The starting design was a 120-residue nanobody with no reliably predicted position on its target, a radical SAM protein. Every structure and binding outcome here was computed, and none was measured.

The target sequence was: MNAYFIHDQRLGISLPSLDKEWEEYSEKEQHEILLEWEKIRGTIPDRIAELEQIINHKQEQLSDENNFTRSCQLNFEIAELASVINDLWIWYRMNQTVSKQVHQ

The nanobody began as: QVQLVESGGALVQPGGSLRLSCAASGFTIRSGLMSWYRQAPGKEREWVAAILIAFGMTSYEDSVKGRFTISRDDARNTVYLQMNSLKPEDTAVYYCARARRLGTGGYDYWGQGTQVTVSS

A model of the two together, with the target as the first chain:
């Protein structure tokens, strides 16, 4: 467990949870935090692929569903999963290259 | 309690520049991911830019890269969107949003929006 990250159940990844300003961390701590974030960020594409497989399965169920209430439930679940994927892409784009520009 | 207030939207000519502001109250901006979204008439709201303030990391939607810059001012508890080389397709209501909940994810606070219109 890393003291700088906390698991987000909706996204299924750990996200940064820092308790002080970035500049208050030592260079060693900053390096450790960024390395862990790159590791977590590297898992995002696999998480998205996993969610896409779940969406595909639910879409197959929807195509065979005759019950209106169950069709609405499946559509809602698919929309929520799509929302999760969109959020994961935003987090995936948060990378170290822009941070170097800000610090200089 | 938590409040986000956007300002700075205006009518501008193509090629012009604007700086949008998102003033936060009820929390400090350094504790999460802040984003700008926009919504053009008849279109879905789309993500534009984000800043992870703790790390100083930024990210942009492809169509605005190199033209828009997201930044912060901790003393004013404010996030900015500097928009340069504006195009008619940038016309939209711009919304500031905060993604913050340990263990929950998503965007849970939104501003009221500020109108940006780019036309000659």
């Amino acid at each position: 467990m890393n003291a700088y990250f906390i698991h987000d159940q909706r996204l299924g990844i750990s996200l940064p949870s820092l308790d002080k300003e970035w500049e208050e961390y030592s260079e060693k701590e900053q390096h450790e935090i960024l390395l862990e974030w790159e590791k977590i960020r590297g898992t995002i594409p696999d998480r998205i692929a996993e969610l896409e497989q779940i969406i595909n399965h639910k879409q197959e169920q929807l195509s065979d569903e005759n019950n209106f209430t169950r069709s609405c439930q499946l559509n809602f679940e698919i929309a929520e999963l799509a929302s999760v994927i969109n959020d994961l892409w935003i987090w995936y784009r948060m990378n170290q290259t822009v941070s170097k520009q800000v610090h200089q | 309690q938590v409040q986000l207030v956007e300002s700075g939207g205006a009518l501008v000519q193509p090629g012009g520049s604007l700086r949008l502001s998102c003033a936060a109250s009820g929390f400090t901006i350094r504790s999460g991911l802040m984003s700008w979204y926009r919504q053009a008439p008849g279109k879905e709201r789309e993500w534009v830019a984000a800043i992870l303030i703790a790390f100083g990391m930024t990210s942009y939607e492809d169509s605005v890269k190199g033209r828009f810059t997201i930044s912060r001012d901790d003393a004013r508890n404010t996030v900015y969107l500097q928009m340069n080389s504006l195009k008619p397709e940038d016309t939209a209501v711009y919304y500031c949003a905060r993604a913050r909940r340990l263990g929950t994810g998503g965007y849970d606070y939104w501003g009221q929006g500020t109108q940006v219109t780019v036309s000659s």

Residues are numbered sequentially along each chain, without an antibody scheme. Each round mutated the best nanobody so far, which we will call the reference.

Round 1 made M57V and S59W in CDR2, where the original residues had no assignable partners. Computed against the reference, the pair was negative for binding. The variant had no settled pose either, so contacts could not explain the loss.

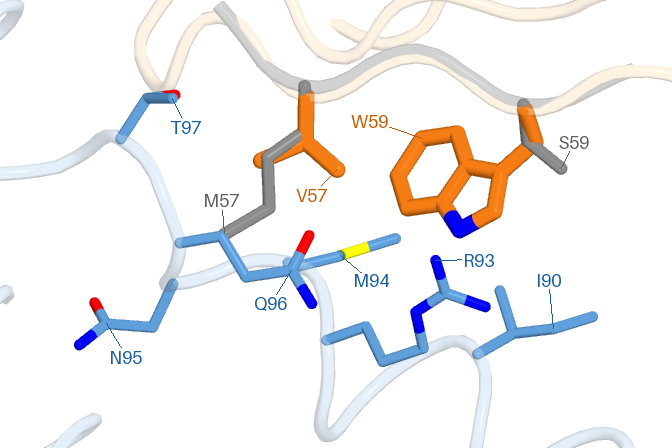
M57V and S59W near target I90 and R93 to T97, with the old binder laid onto the new pose, old side chains gray, new ones orange and target residues blue. In every panel, a dashed line is a polar contact in that particular model; the description keeps to bonds found in a majority of the models.

Round 2 tried A54M and S59M, also at CDR2 positions without known contacts. When binding was modelled, these mutations hurt it. The pose remained uncertain, as did the cause.

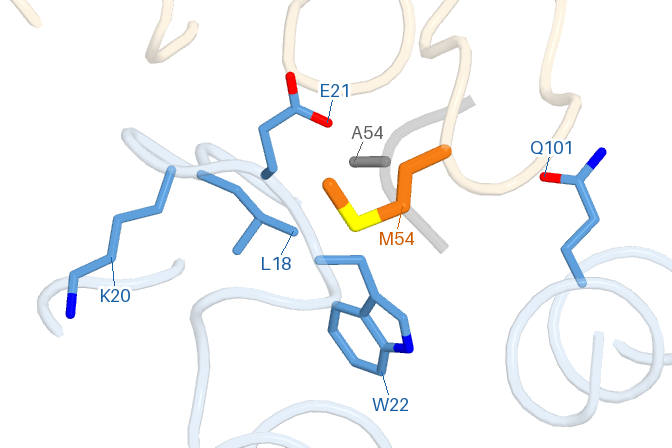
A54M near target L18, K20, E21 and W22.

Round 3 moved to CDR3 with L102S and T104H, whose original residues likewise had no established partners. Introduced together, they impaired predicted binding. No dependable interface emerged to show why.

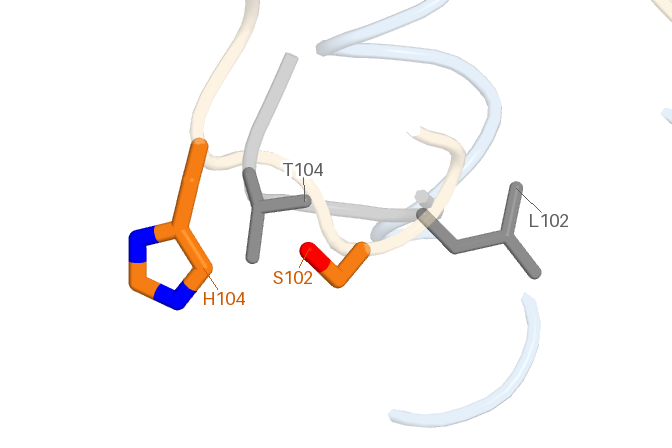
L102S and T104H, with the old binder laid onto the new pose and no target residue close enough to draw.

Round 4 combined A50P in CDR2 with G103F in CDR3, replacing small residues whose contacts were unknown. Afterward, the nanobody was expected to bind more loosely. It still could not be placed, and the starting design remained the reference.

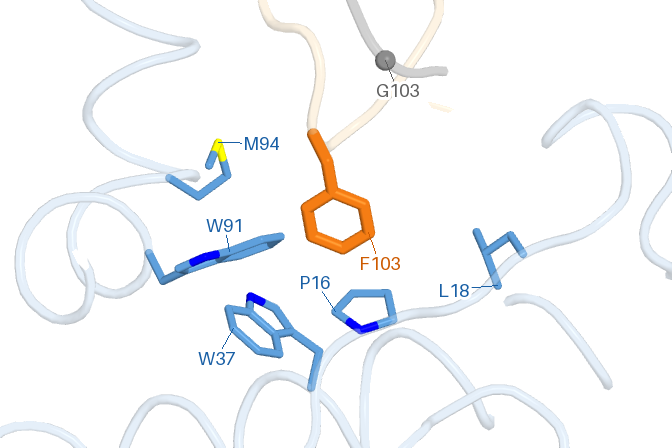
G103F near target P16, L18, W37, W91 and M94, with the old binder laid onto the new pose.

Round 5 made R30K in CDR1 and F55L in CDR2, again with no earlier contacts to consult. Predicted association was favored over the reference, and both mutations were carried forward. Now there was a clear pose: binder K30 formed a salt bridge with target E21, while binder L55 rested against target P16 and W22 and made a backbone hydrogen bond to target Q96. Leucine may have fitted that nonpolar patch better than phenylalanine, though neither mutation was tested alone.

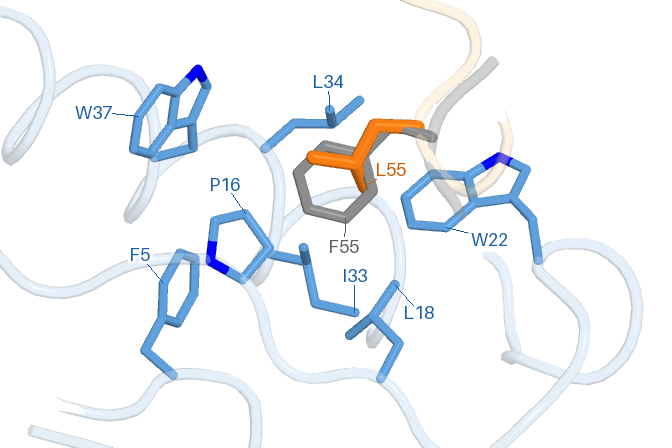
F55L among target P16, L18, W22, I33, L34 and W37.

Round 6 paired K30M, at the salt bridge to target E21, with G103E, where glycine grazed target H7, D8 and Q9. Together they sharply decreased predicted affinity. The pose became uncertain, perhaps because methionine cannot keep the charge pair, or because glutamate approached the target's acidic D8.

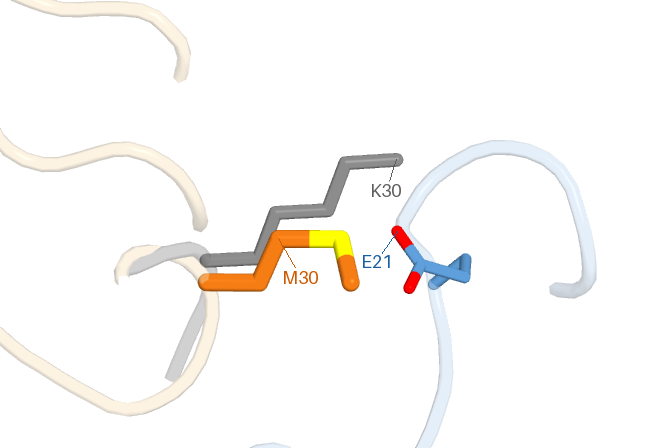
K30M beside target E21, with the variant laid onto the earlier design's pose.

Round 7 made S59Y and R101Y. The serine had lain against target R93 and M94, and the CDR3 arginine had hydrogen-bonded to target S17. The computed result was strongly negative for binding. No clear pose survived, and either aromatic ring may have been difficult to accommodate.

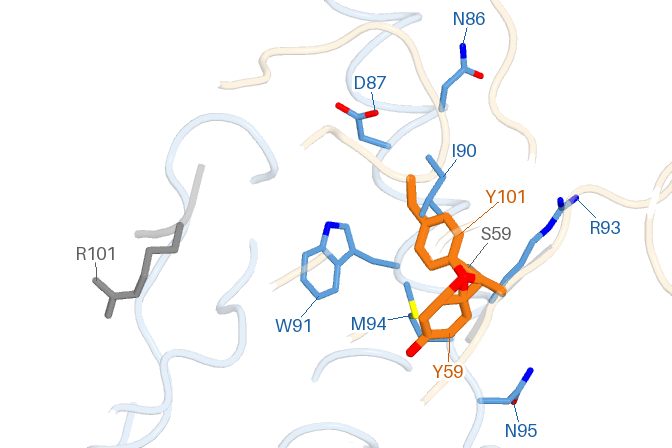
S59Y and R101Y near target D87, I90, W91, R93 and M94, with the variant laid onto the earlier design's pose.

Round 8 tried L52Y and T58L in CDR2. The leucine had packed against target W91, and the threonine's backbone had hydrogen-bonded to that of target N95. In the calculation, the pair neither helped nor hurt appreciably, so the reference stayed.

Binder Y52 contacted target P16, W91 and M94 and hydrogen-bonded to the P16 backbone, while binder L58 only brushed the stretch around target N95. Binder L55 gained target L18 but lost its bond to target Q96. Binder M57 also lost target Q96, and binder R101 lost target S17. The gains and losses plausibly cancelled.

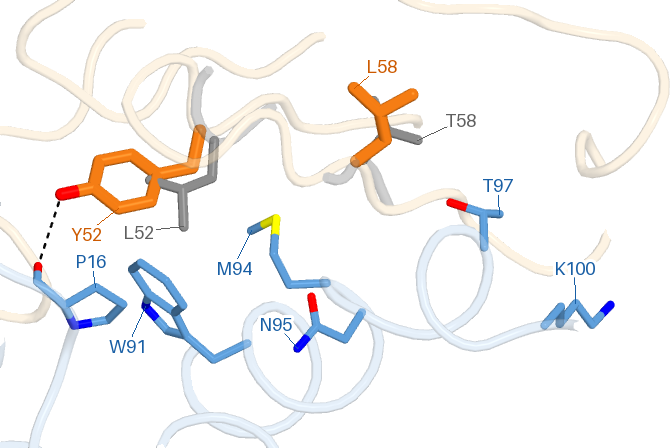
T58L and L52Y near target P16, W91, M94, N95 and T97.

Round 9 made S59M, beside target R93 and M94, and L102I, where leucine leaned on target I6. Introducing them greatly impaired modelled binding and left the pose unresolved. Extra bulk at binder position 59, or branching close to the backbone at 102, might have disturbed the fit.

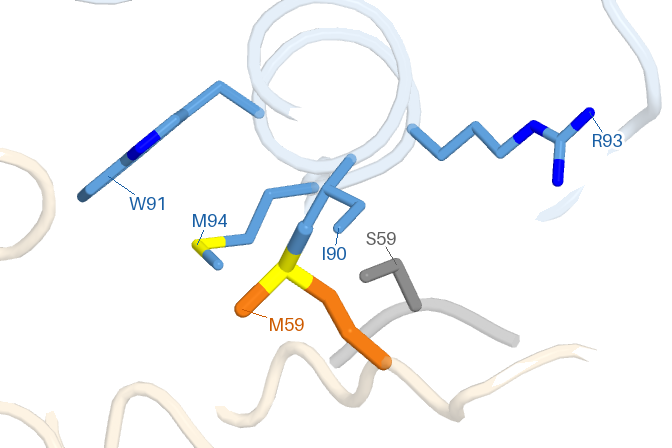
S59M near target I90, W91, R93 and M94.

Round 10 combined K30G and G103H, replacing the partner of target E21 and the glycine skimming target H7 to Q9. The nanobody was then predicted to bind more loosely, with no dependable placement. Removing the charge or crowding CDR3 could each have contributed.

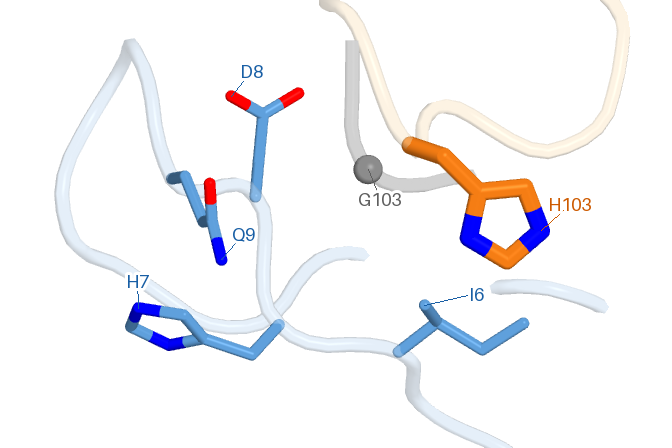
G103H near target I6, H7, D8 and Q9.

Round 11 made A50V and L102V. The alanine had lightly contacted target I90 and M94, and the leucine had packed against target I6. Modelled association was disfavored relative to the reference. With the pose in doubt, contacts offered no explanation.

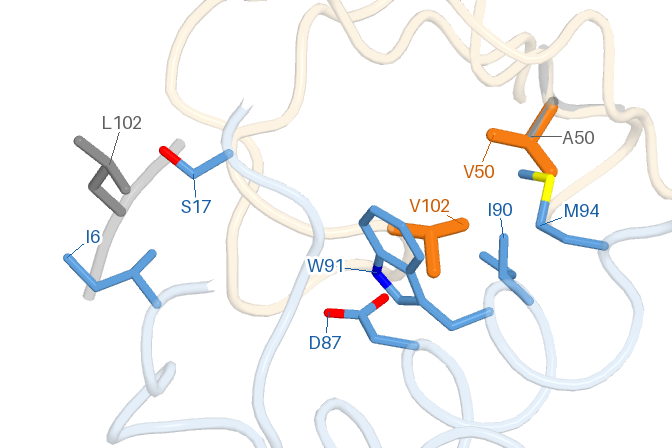
L102V and A50V near target I6, I90, W91 and M94, with the variant laid onto the earlier design's pose.

Round 12 paired L33I in CDR1 with M57N. The leucine had sat against target W91 and M94, and the methionine against target W37, M94, N95 and Q96. The change greatly decreased computed affinity, and the pose was no longer clear. Short, polar asparagine probably replaced methionine's packing poorly, although isoleucine's different shape may also have mattered.

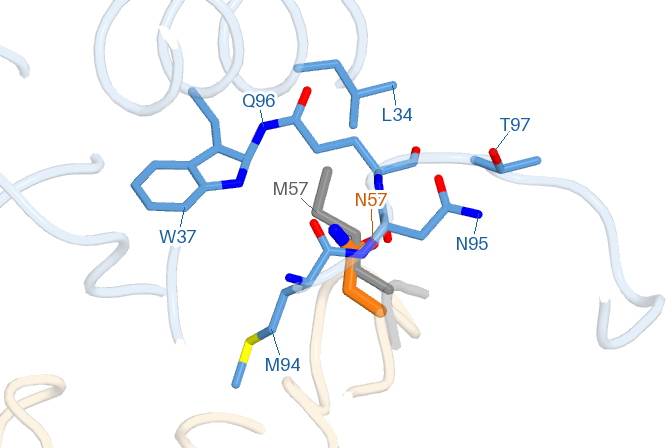
M57N near target L34, W37, M94, N95 and Q96.

Round 13 made L55H, on the patch formed by target P16 and W22, and S59I, next to target R93 and M94. Computed against the reference, this was strongly negative for binding. The variant lacked a settled position, possibly because histidine brought polarity to a nonpolar surface or isoleucine needed more room than serine.

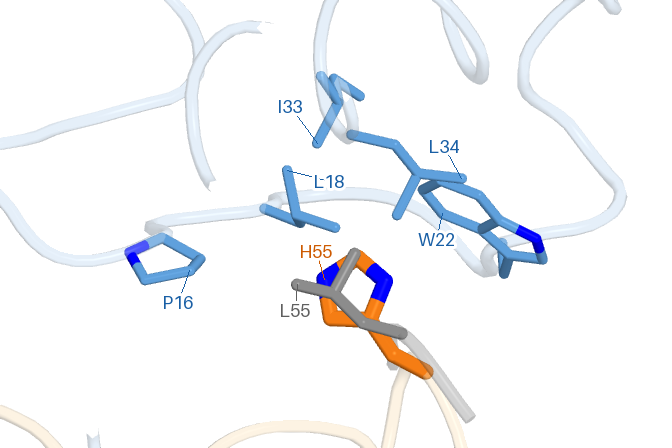
L55H near target P16, L18, W22, I33 and L34, with the variant laid onto the earlier design's pose.

Round 14 tried S31N in CDR1 and A99R in CDR3, where neither original residue touched the target consistently. When binding was modelled, the pair helped, and this variant became the reference. Binder N31 just reached target L18, binder R99 sat near the similarly charged target R10, and a salt bridge from binder D62 to target R93 disappeared. Those contacts did not explain the gain.

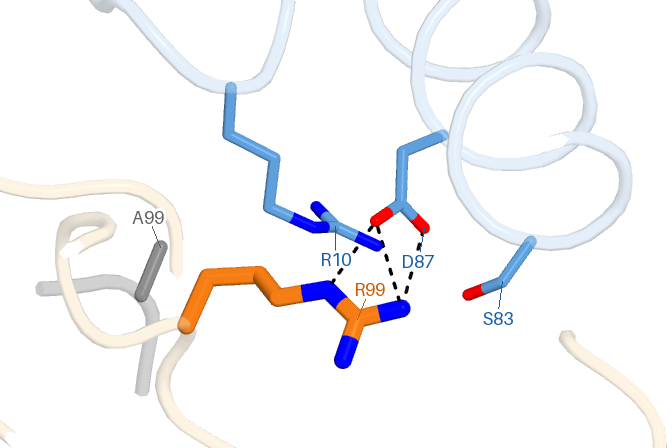
A99R near target R10, S83 and D87.

Round 15 made M57D and T58Y. The methionine had still packed against target W37 and M94 to Q96, and the threonine had kept its backbone bond with target N95. Introducing the pair severely impaired predicted binding and left no reliable pose. Placing a charge against nonpolar side chains was a likely cost, though the tyrosine's share was unknown.

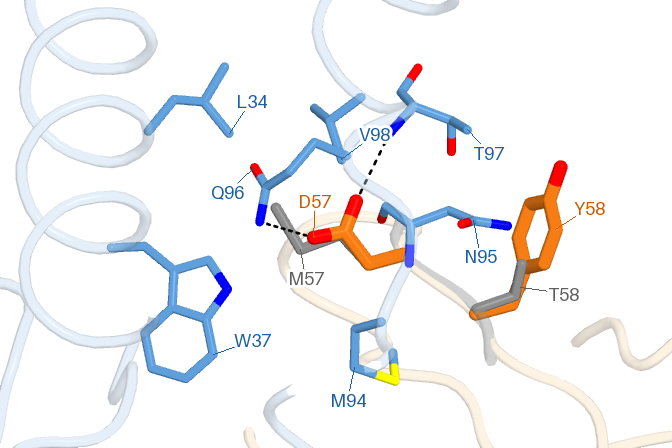
M57D and T58Y near target L34, W37 and M94 to V98.

Round 16 combined G56S in CDR2 with L102S. The glycine had only grazed target N95 and T97, and the leucine by now only brushed target Q9. Afterward, the nanobody was expected to bind much more tightly, and both mutations were kept.

Binder S56 settled against target W22. Binder S102 packed against target D8 and Q9 and hydrogen-bonded to D8 and to the backbone of target Q9 and R10. Elsewhere, target R93 gained hydrogen bonds from binder S59 and the binder's Y60 backbone, and recovered its salt bridge with binder D62. Serine's small hydroxyl group seemed well suited to the polar loop around target D8. Yet L102S had been part of a losing pair in round 3, so any benefit probably depended on the surrounding mutations.

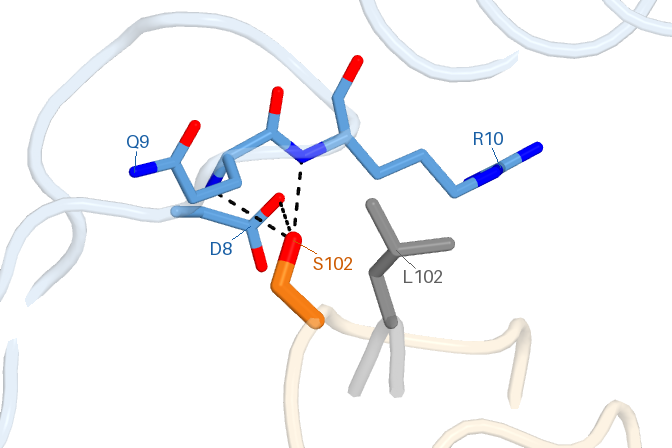
L102S beside target D8, Q9 and R10.

That design was the best overall, predicted to bind far better than the start. It carried R30K, S31N, F55L, G56S, A99R and L102S.

Its sequence was: QVQLVESGGALVQPGGSLRLSCAASGFTIKNGLMSWYRQAPGKEREWVAAILIALSMTSYEDSVKGRFTISRDDARNTVYLQMNSLKPEDTAVYYCARRRRSGTGGYDYWGQGTQVTVSS

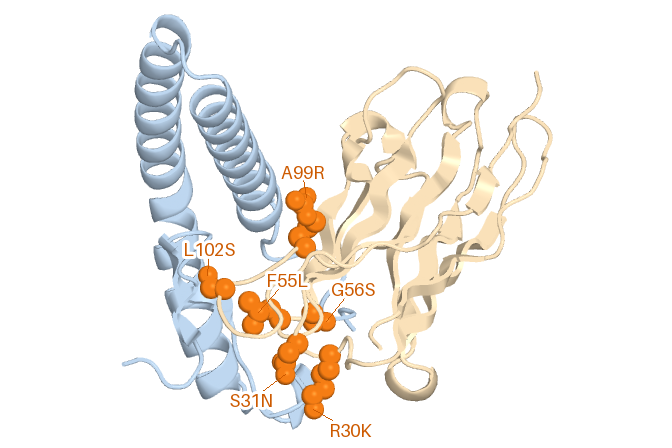
The whole final complex, with the target pale blue, the binder pale orange and side chains that differ from the start as orange spheres.

So what did this target want? Because mutations always came in pairs, preferences at single positions remain inferences. The predictions favored a nonpolar center: binder L33 and L52 against target W91 and M94, binder L55 against target P16, W22 and W37, and binder M57 against target W37, M94 and N95. The binder's small S56 added contact with target W22, and its framework W47 lay against target I90 and R93.

Around that center, they favored matched polar partners. Binder K30 paired with target E21, binder N31 bonded to the backbone of target L18, and binder S59, Y60 and D62 held target R93. In the final CDR3, S102 engaged target D8 to R10, while binder R99 and R100 formed salt bridges with target D87 and E80 respectively, perhaps offsetting their closeness to the positive target R10.

The predictions disfavored binders that lost the positive charge at 30, put polar residues at 55 or 57, enlarged A50, S59 or G103, or placed isoleucine or valine at 102. What they favored was leucine and methionine on the target's tryptophan-rich surface, small hydrogen-bonding residues near its backbone, and complementary charges around the edge.